User: The target is a DUF2187 domain-containing protein: MENEQLFEVGETYEFHSDLFESPVKGKIEKIYENSVMIRVTKCATDETETADNLQWQLIVRKSNALIENN
The starting design is an 86-residue minibinder: SIEKIIEEFAEKNKNSDNPEEALKAMLKRLLKMGITSPSELVNYLEDFLVKLYEKNPKLLLQHVELLDIINDPEKFEKMIKEVASQ

In silico complex, binder last:
Amino acid sequence: MENEQLFEVGETYEFHSDLFESPVKGKIEKIYENSVMIRVTKCATDETETADNLQWQLIVRKSNALIENN
Amino acid sequence: SIEKIIEEFAEKNKNSDNPEEALKAMLKRLLKMGITSPSELVNYLEDFLVKLYEKNPKLLLQHVELLDIINDPEKFEKMIKEVASQ
């Protein structure tokens, strides 16, 4: 069973990032071979200063996506 | 191990004034190790850039074009040729 996460520019996914305590939701801006650049659209309310310092942009590994089964 | 080499380069260069030169140095090291496949080179260089970003996010946000360069076949081929010629 191959349930691989496929990413599309403009779609929103949830990621773990070592820069945040809680998962973040981000809209895909660019897709690389093993990573994506996202614009953070939601993060924990006590971490918005962290997001602001990053200008709401993250580079995250595709393997850090929180996988959704269908 | 290549993973250790990449980690050491990222740590060494986390405060670099010139991350493009750090990227070229990493590429040169990979080429000297006999890694010449463009797809393998992209995988290792992307891992390097992501590790560099994780250690110093401001550095890569100021130089996001580096990820674009290694993922553009024409630009990346030019970079490989430049580094291979020294």
How does it sit?

Expert: The structures and outcomes here are all computed, not measured. On binder helix 3, N43 and E46 hydrogen-bond around target N34, D47 and E54 form salt bridges with target R61, and Y53 lies against target L19 and I59. On helix 4, L67 and N71 meet target Y32, while D68 pairs with target K30. This is the first parent, and any design that improves on its parent replaces it.

User: Does E46A with L61S gain or lose affinity?

Expert: It loses predicted affinity. E46 hydrogen-bonds along target E33, N34 and S35, whereas alanine only rests against target Y32. S61 gives up leucine's contact with target L54, and the binder shifts.

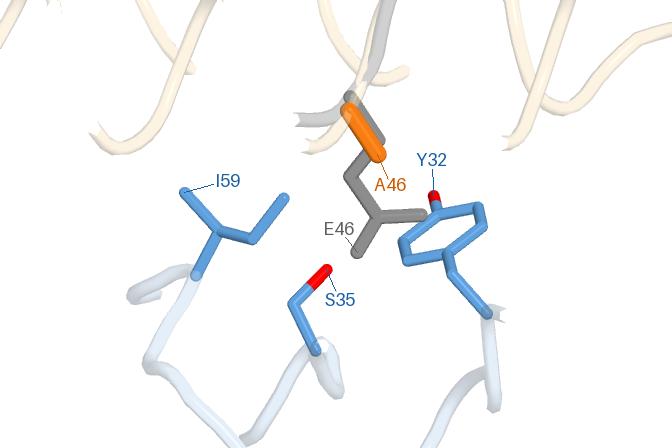
E46A near target Y32, S35 and I59, with the old binder overlaid on the new pose (old side chain gray, new orange, target blue). Only one of the repeated predictions is pictured each time, with dashes for its possible hydrogen bonds; a bond that most other predictions lack is treated as absent in the text.

User: Does L60I with N71F weaken or strengthen binding?

Expert: It strengthens predicted binding, and both edits carry forward. Position 60 loses contact with target I59, but F71 extends across target Y32 and E33. An aromatic ring plausibly suits that tyrosine, though neither edit is tested alone.

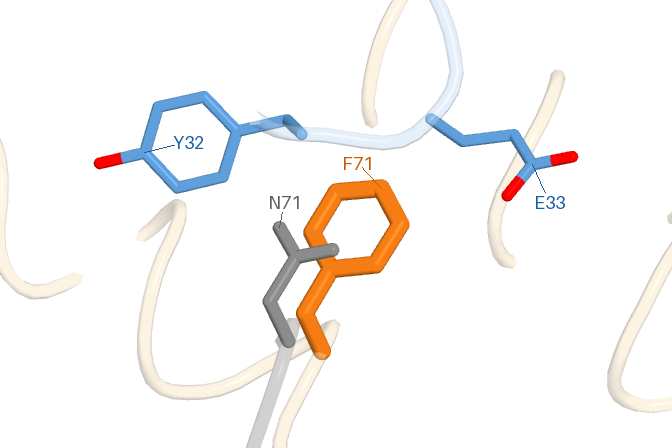
N71F beside target Y32 and E33.

User: Do V50A and F71S help or hurt?

Expert: They hurt badly in the prediction. A50 no longer reaches target R61, S71 only grazes target Y32, and binder D47 loses its salt bridge. Both smaller side chains probably leave useful surface uncovered.

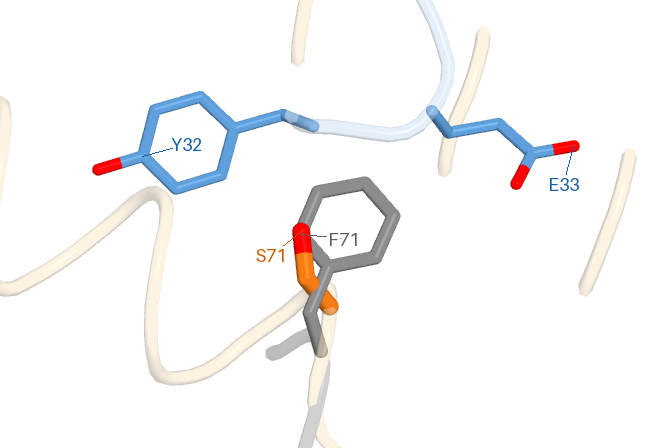
F71S beside target Y32 and E33.

User: How does affinity change with Y53I and L67Y?

Expert: Predicted affinity falls sharply, with no reliable placement of the binder. The parent's Y53 covers target L19, L58 and I59 and hydrogen-bonds to the I59 backbone, which isoleucine's side chain cannot do. Y67 may also crowd target Y32.

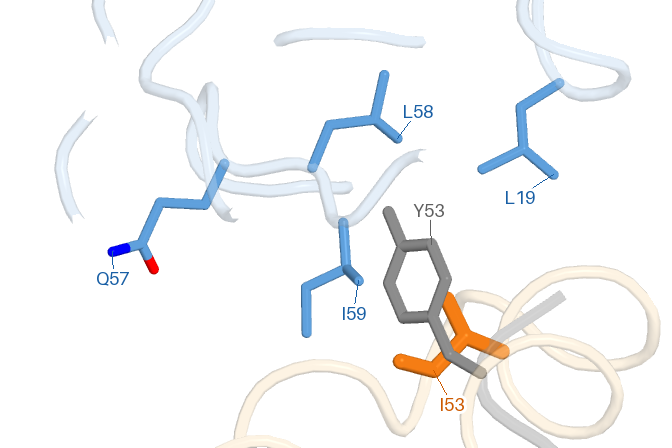
Y53I among target L19, Q57, L58 and I59.

User: Is binding weaker or stronger with E54K and D68P?

Expert: Predicted binding is far weaker, and the pose is uncertain. The edits remove acids paired with target R61 and K30. Lysine may repel the arginine, and proline may distort helix 4.

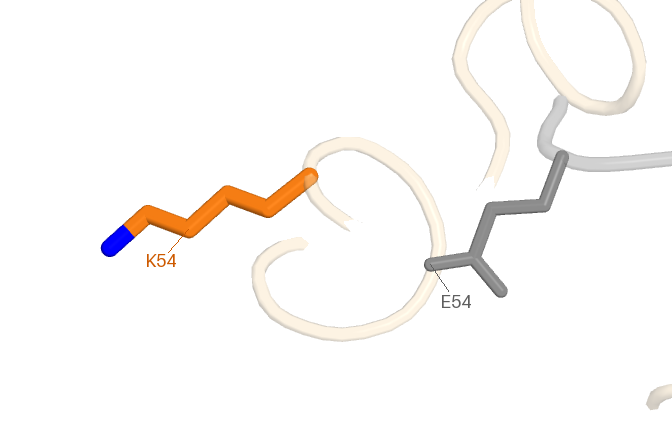
E54K, with the old binder overlaid on the new pose and no target residue near enough to draw.

User: Do Y53W and E54R help or hurt?

Expert: They are predicted to hurt greatly, leaving no dependable pose. Tryptophan may not fit where tyrosine bonds to the target I59 backbone, and R54 puts positive charge where glutamate pairs with target R61.

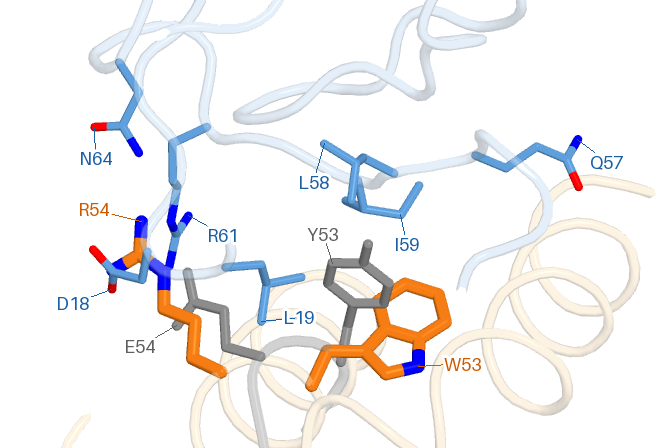
Y53W and E54R with target residues including D18, L19, I59 and R61.

User: Does D47S with F71P gain or lose affinity?

Expert: It loses much of its predicted affinity, and the binder's position is unresolved. Serine cannot keep D47's salt bridge to target R61. Proline removes the aromatic ring over target Y32 and E33 and could disturb the helix.

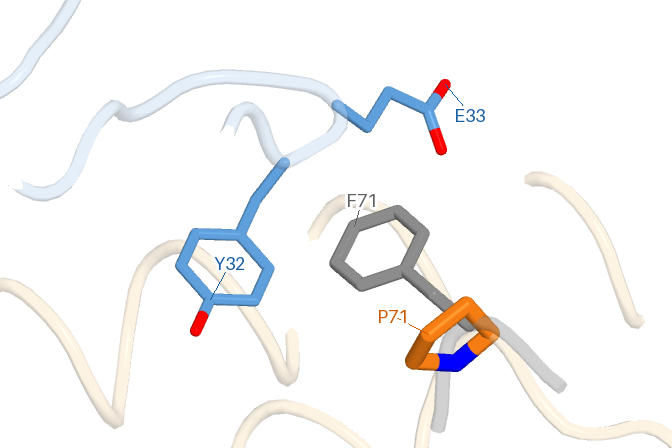
F71P near target Y32 and E33.

User: Do L61V and L67W weaken or strengthen binding?

Expert: They weaken modelled binding greatly. W67 keeps leucine's contact with target Y32, reaches target I59 and hydrogen-bonds to target S35. However, V61 now only brushes target Q57, and binder D68 loses its bond to target Y32. These contacts don't readily explain so large a drop.

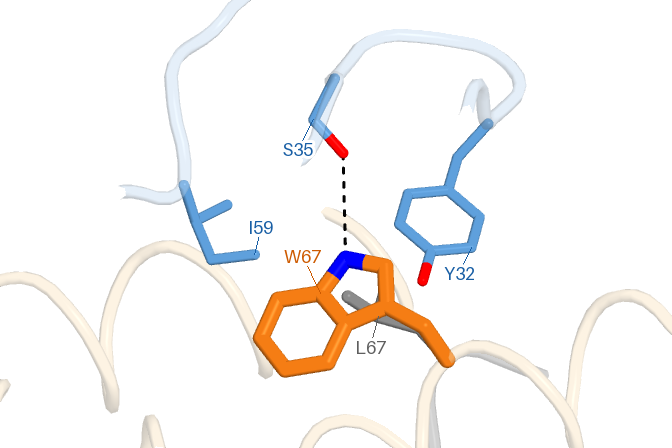
L67W among target Y32, S35 and I59.

User: Does E46N with F71L help or hurt?

Expert: It hurts severely in the prediction, which settles on no clear pose. Asparagine is shorter than glutamate and neutral, so it probably cannot reproduce the bonds to target N34 and S35. L71 also gives up the ring against target Y32.

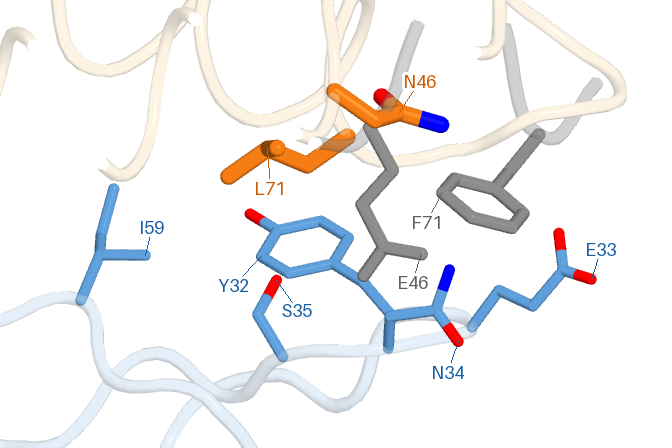
E46N and F71L with target Y32, E33, N34, S35 and I59.

User: What happens to affinity with N43H and E54K?

Expert: Computed affinity drops steeply, without a trustworthy pose. N43H replaces a hydrogen-bond partner of target N34, and E54K reverses the charge facing target R61. Repulsion would fit the earlier designs with a positive residue here, though each carries another edit.

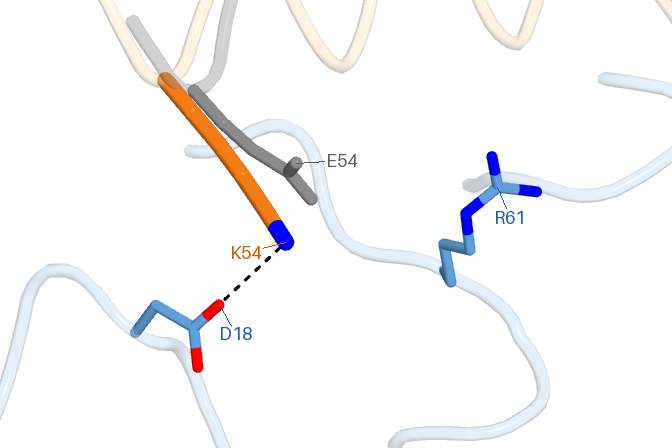
E54K near target D18 and R61.

User: Is binding weaker or stronger with D47W and E54W?

Expert: It is predicted to be much weaker, with no convincing placement. Both acids pair with target R61 in the parent. Tryptophans supply no countercharge, and their bulk may obstruct helix 3.

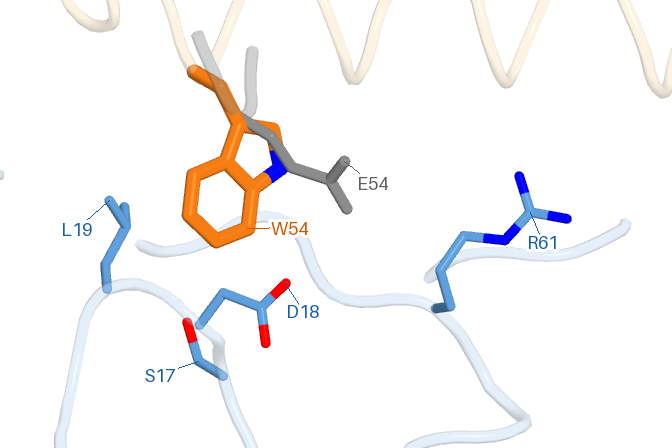
E54W near target S17, D18, L19 and R61.

User: Do K58Y and F71W help or hurt?

Expert: They hurt predicted binding. Y58 keeps lysine's contact with target N53 and adds target L54, while W71 covers target Y32 and E33 as phenylalanine does. Binder Y53 loses its bond to the target I59 backbone, so the larger rings may subtly alter the fit.

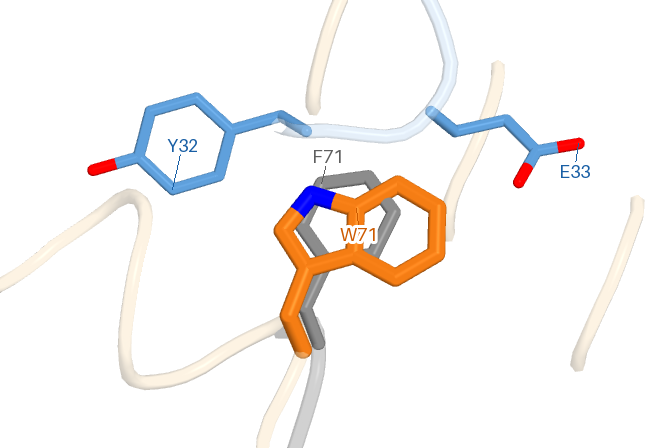
F71W beside target Y32 and E33.

User: Does L61F with L67R gain or lose affinity?

Expert: Predicted affinity suffers a large loss, and no reliable pose emerges. The parent's L61 touches target Q57, and its L67 touches target Y32. Burying arginine's charge could be costly, as could accommodating the larger phenylalanine.

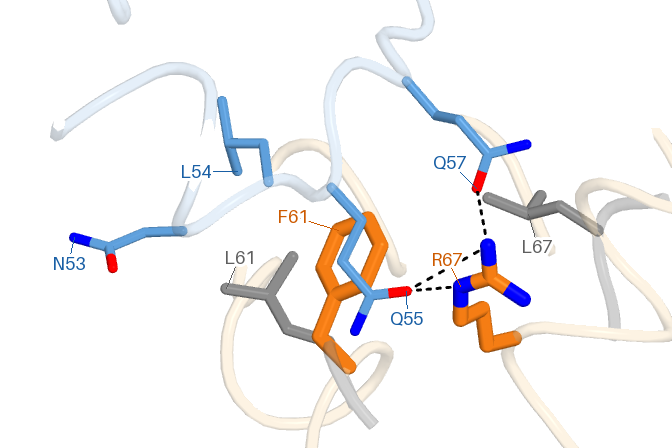
L61F and L67R with target N53, L54, Q55 and Q57, the old binder overlaid on the new pose.

User: Do N18D and Y53H weaken or strengthen binding?

Expert: They strengthen computed binding, and both join the parent. H53 loses target L19 but retains tyrosine's contacts with target L58 and I59, including the backbone hydrogen bond. Binder position 18 sits in a loop, with no lasting target contact before or after. Binder D68 loses its bond to target Y32, so the contacts leave the gain unexplained.

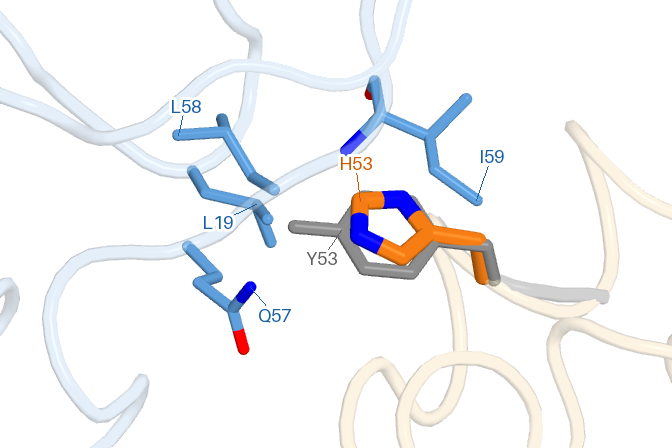
Y53H among target L19, Q57, L58 and I59.

User: Do E46N and K51Y help or hurt?

Expert: They hurt predicted binding greatly, and the pose is in doubt. K51Y removes a positive charge near target R61, which seems favorable, but adds bulk. E46N again shortens the side chain that bonds to target N34 and S35, a plausible cost.

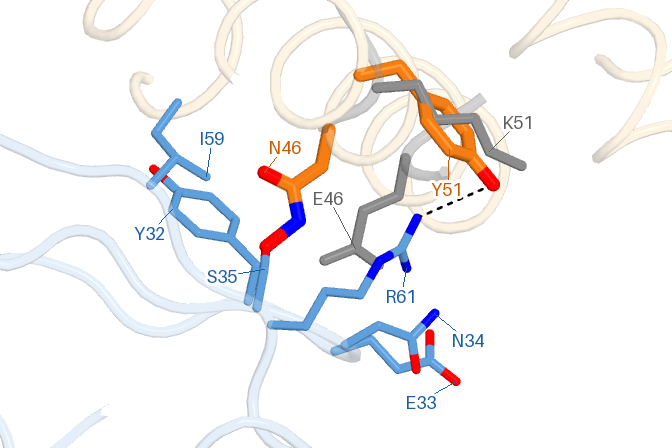
E46N and K51Y with target residues including N34, S35 and R61.

User: Does affinity rise or fall with E46Q and D68W?

Expert: It falls a long way in the prediction, with no well-defined pose. Glutamine keeps E46's length but lacks its charge, which may matter at target N34 and S35. W68 also forfeits the salt bridge to target K30, so either edit could be responsible.

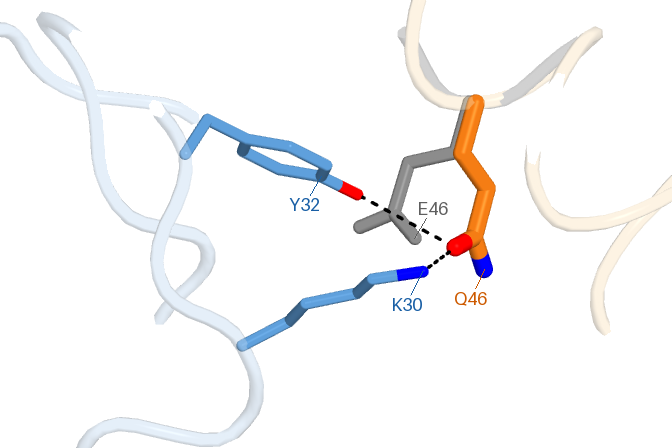
E46Q with target K30 and Y32, the old binder overlaid on the new pose.

User: Does D47V with V50E weaken or strengthen binding?

Expert: Modelled binding is far weaker. E50 keeps valine's contact with target R61 and adds a salt bridge, but V47 loses contact and binder E54 loses its own bridge. The placement of the acids around that arginine appears to matter.

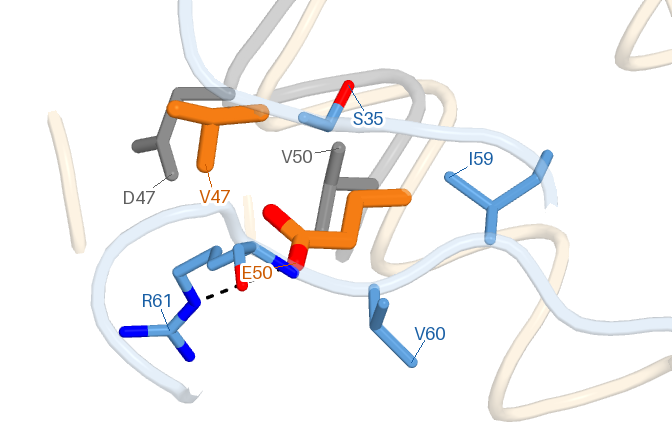
V50E and D47V near target S35, I59, V60 and R61.

User: Do K51T and H63I help or hurt?

Expert: They help predicted binding, and this design becomes the parent. T51 hydrogen-bonds to target R61, where lysine places a like charge. I63 meets target I59, whereas histidine makes no consistent contact. Binder V50 also reaches target I59, and binder I60 settles against target Q57 and L58. Less repulsion and better nonpolar packing may both contribute.

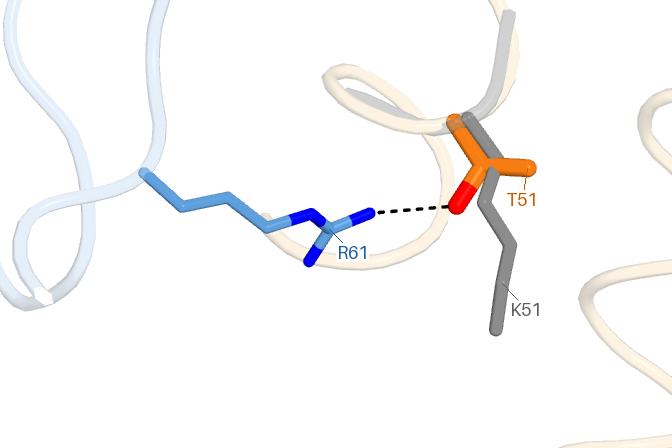
K51T beside target R61.

User: Does L67A with D68N gain or lose affinity?

Expert: It loses predicted affinity heavily. A67 still touches target Y32 and N68 still hydrogen-bonds to it, but the salt bridge to target K30 disappears. Binder V50 and I63 also lose target I59, suggesting a looser fit beyond the edited positions.

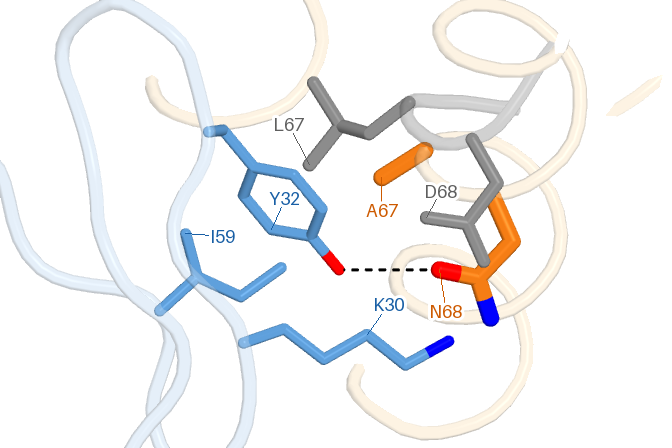
D68N and L67A near target K30, Y32 and I59.

User: Which design is best overall?

Expert: The one carrying N18D, K51T, Y53H, L60I, H63I and N71F. It is predicted to bind far better than the start, with a confidently modelled interface.
Its sequence is: SIEKIIEEFAEKNKNSDDPEEALKAMLKRLLKMGITSPSELVNYLEDFLVTLHEKNPKLILQIVELLDIIFDPEKFEKMIKEVASQ

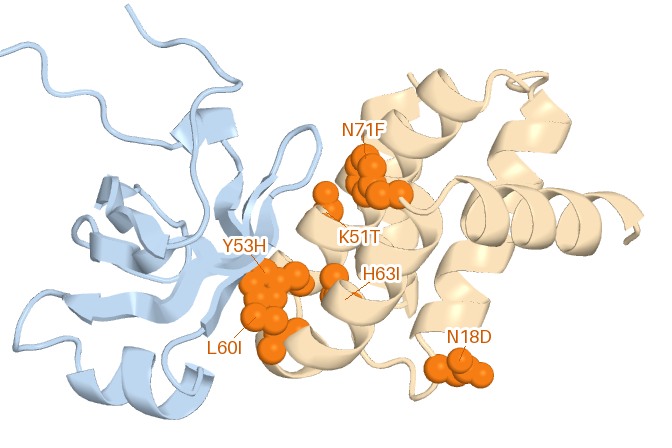
The whole final complex, with the target pale blue, the binder pale orange and side chains that differ from the start as orange spheres.

User: What does this target want from a binder?

Expert: The predictions favor a nonpolar center flanked by well-placed acids, though paired edits make each residue's role an inference. Binder V50, I60, I63 and V64 gather around target I59, with the compact H53 ring alongside. Binder L67 and aromatic F71 cover target Y32.

Around that center, they favor binder N43 and E46 hydrogen-bonding to target N34, with E46 also reaching target S35. Target R61 suits acids at binder 47 and 54 with a small, neutral polar residue at 51, and target K30 suits an acid at binder 68.

Designs fare worse in the predictions when they neutralize or reverse those acids, shrink binder 50 or 67 to alanine, put proline in helix 4, or bring tryptophan into the interface. Large replacements for binder L67 also look best avoided, even when they add contacts.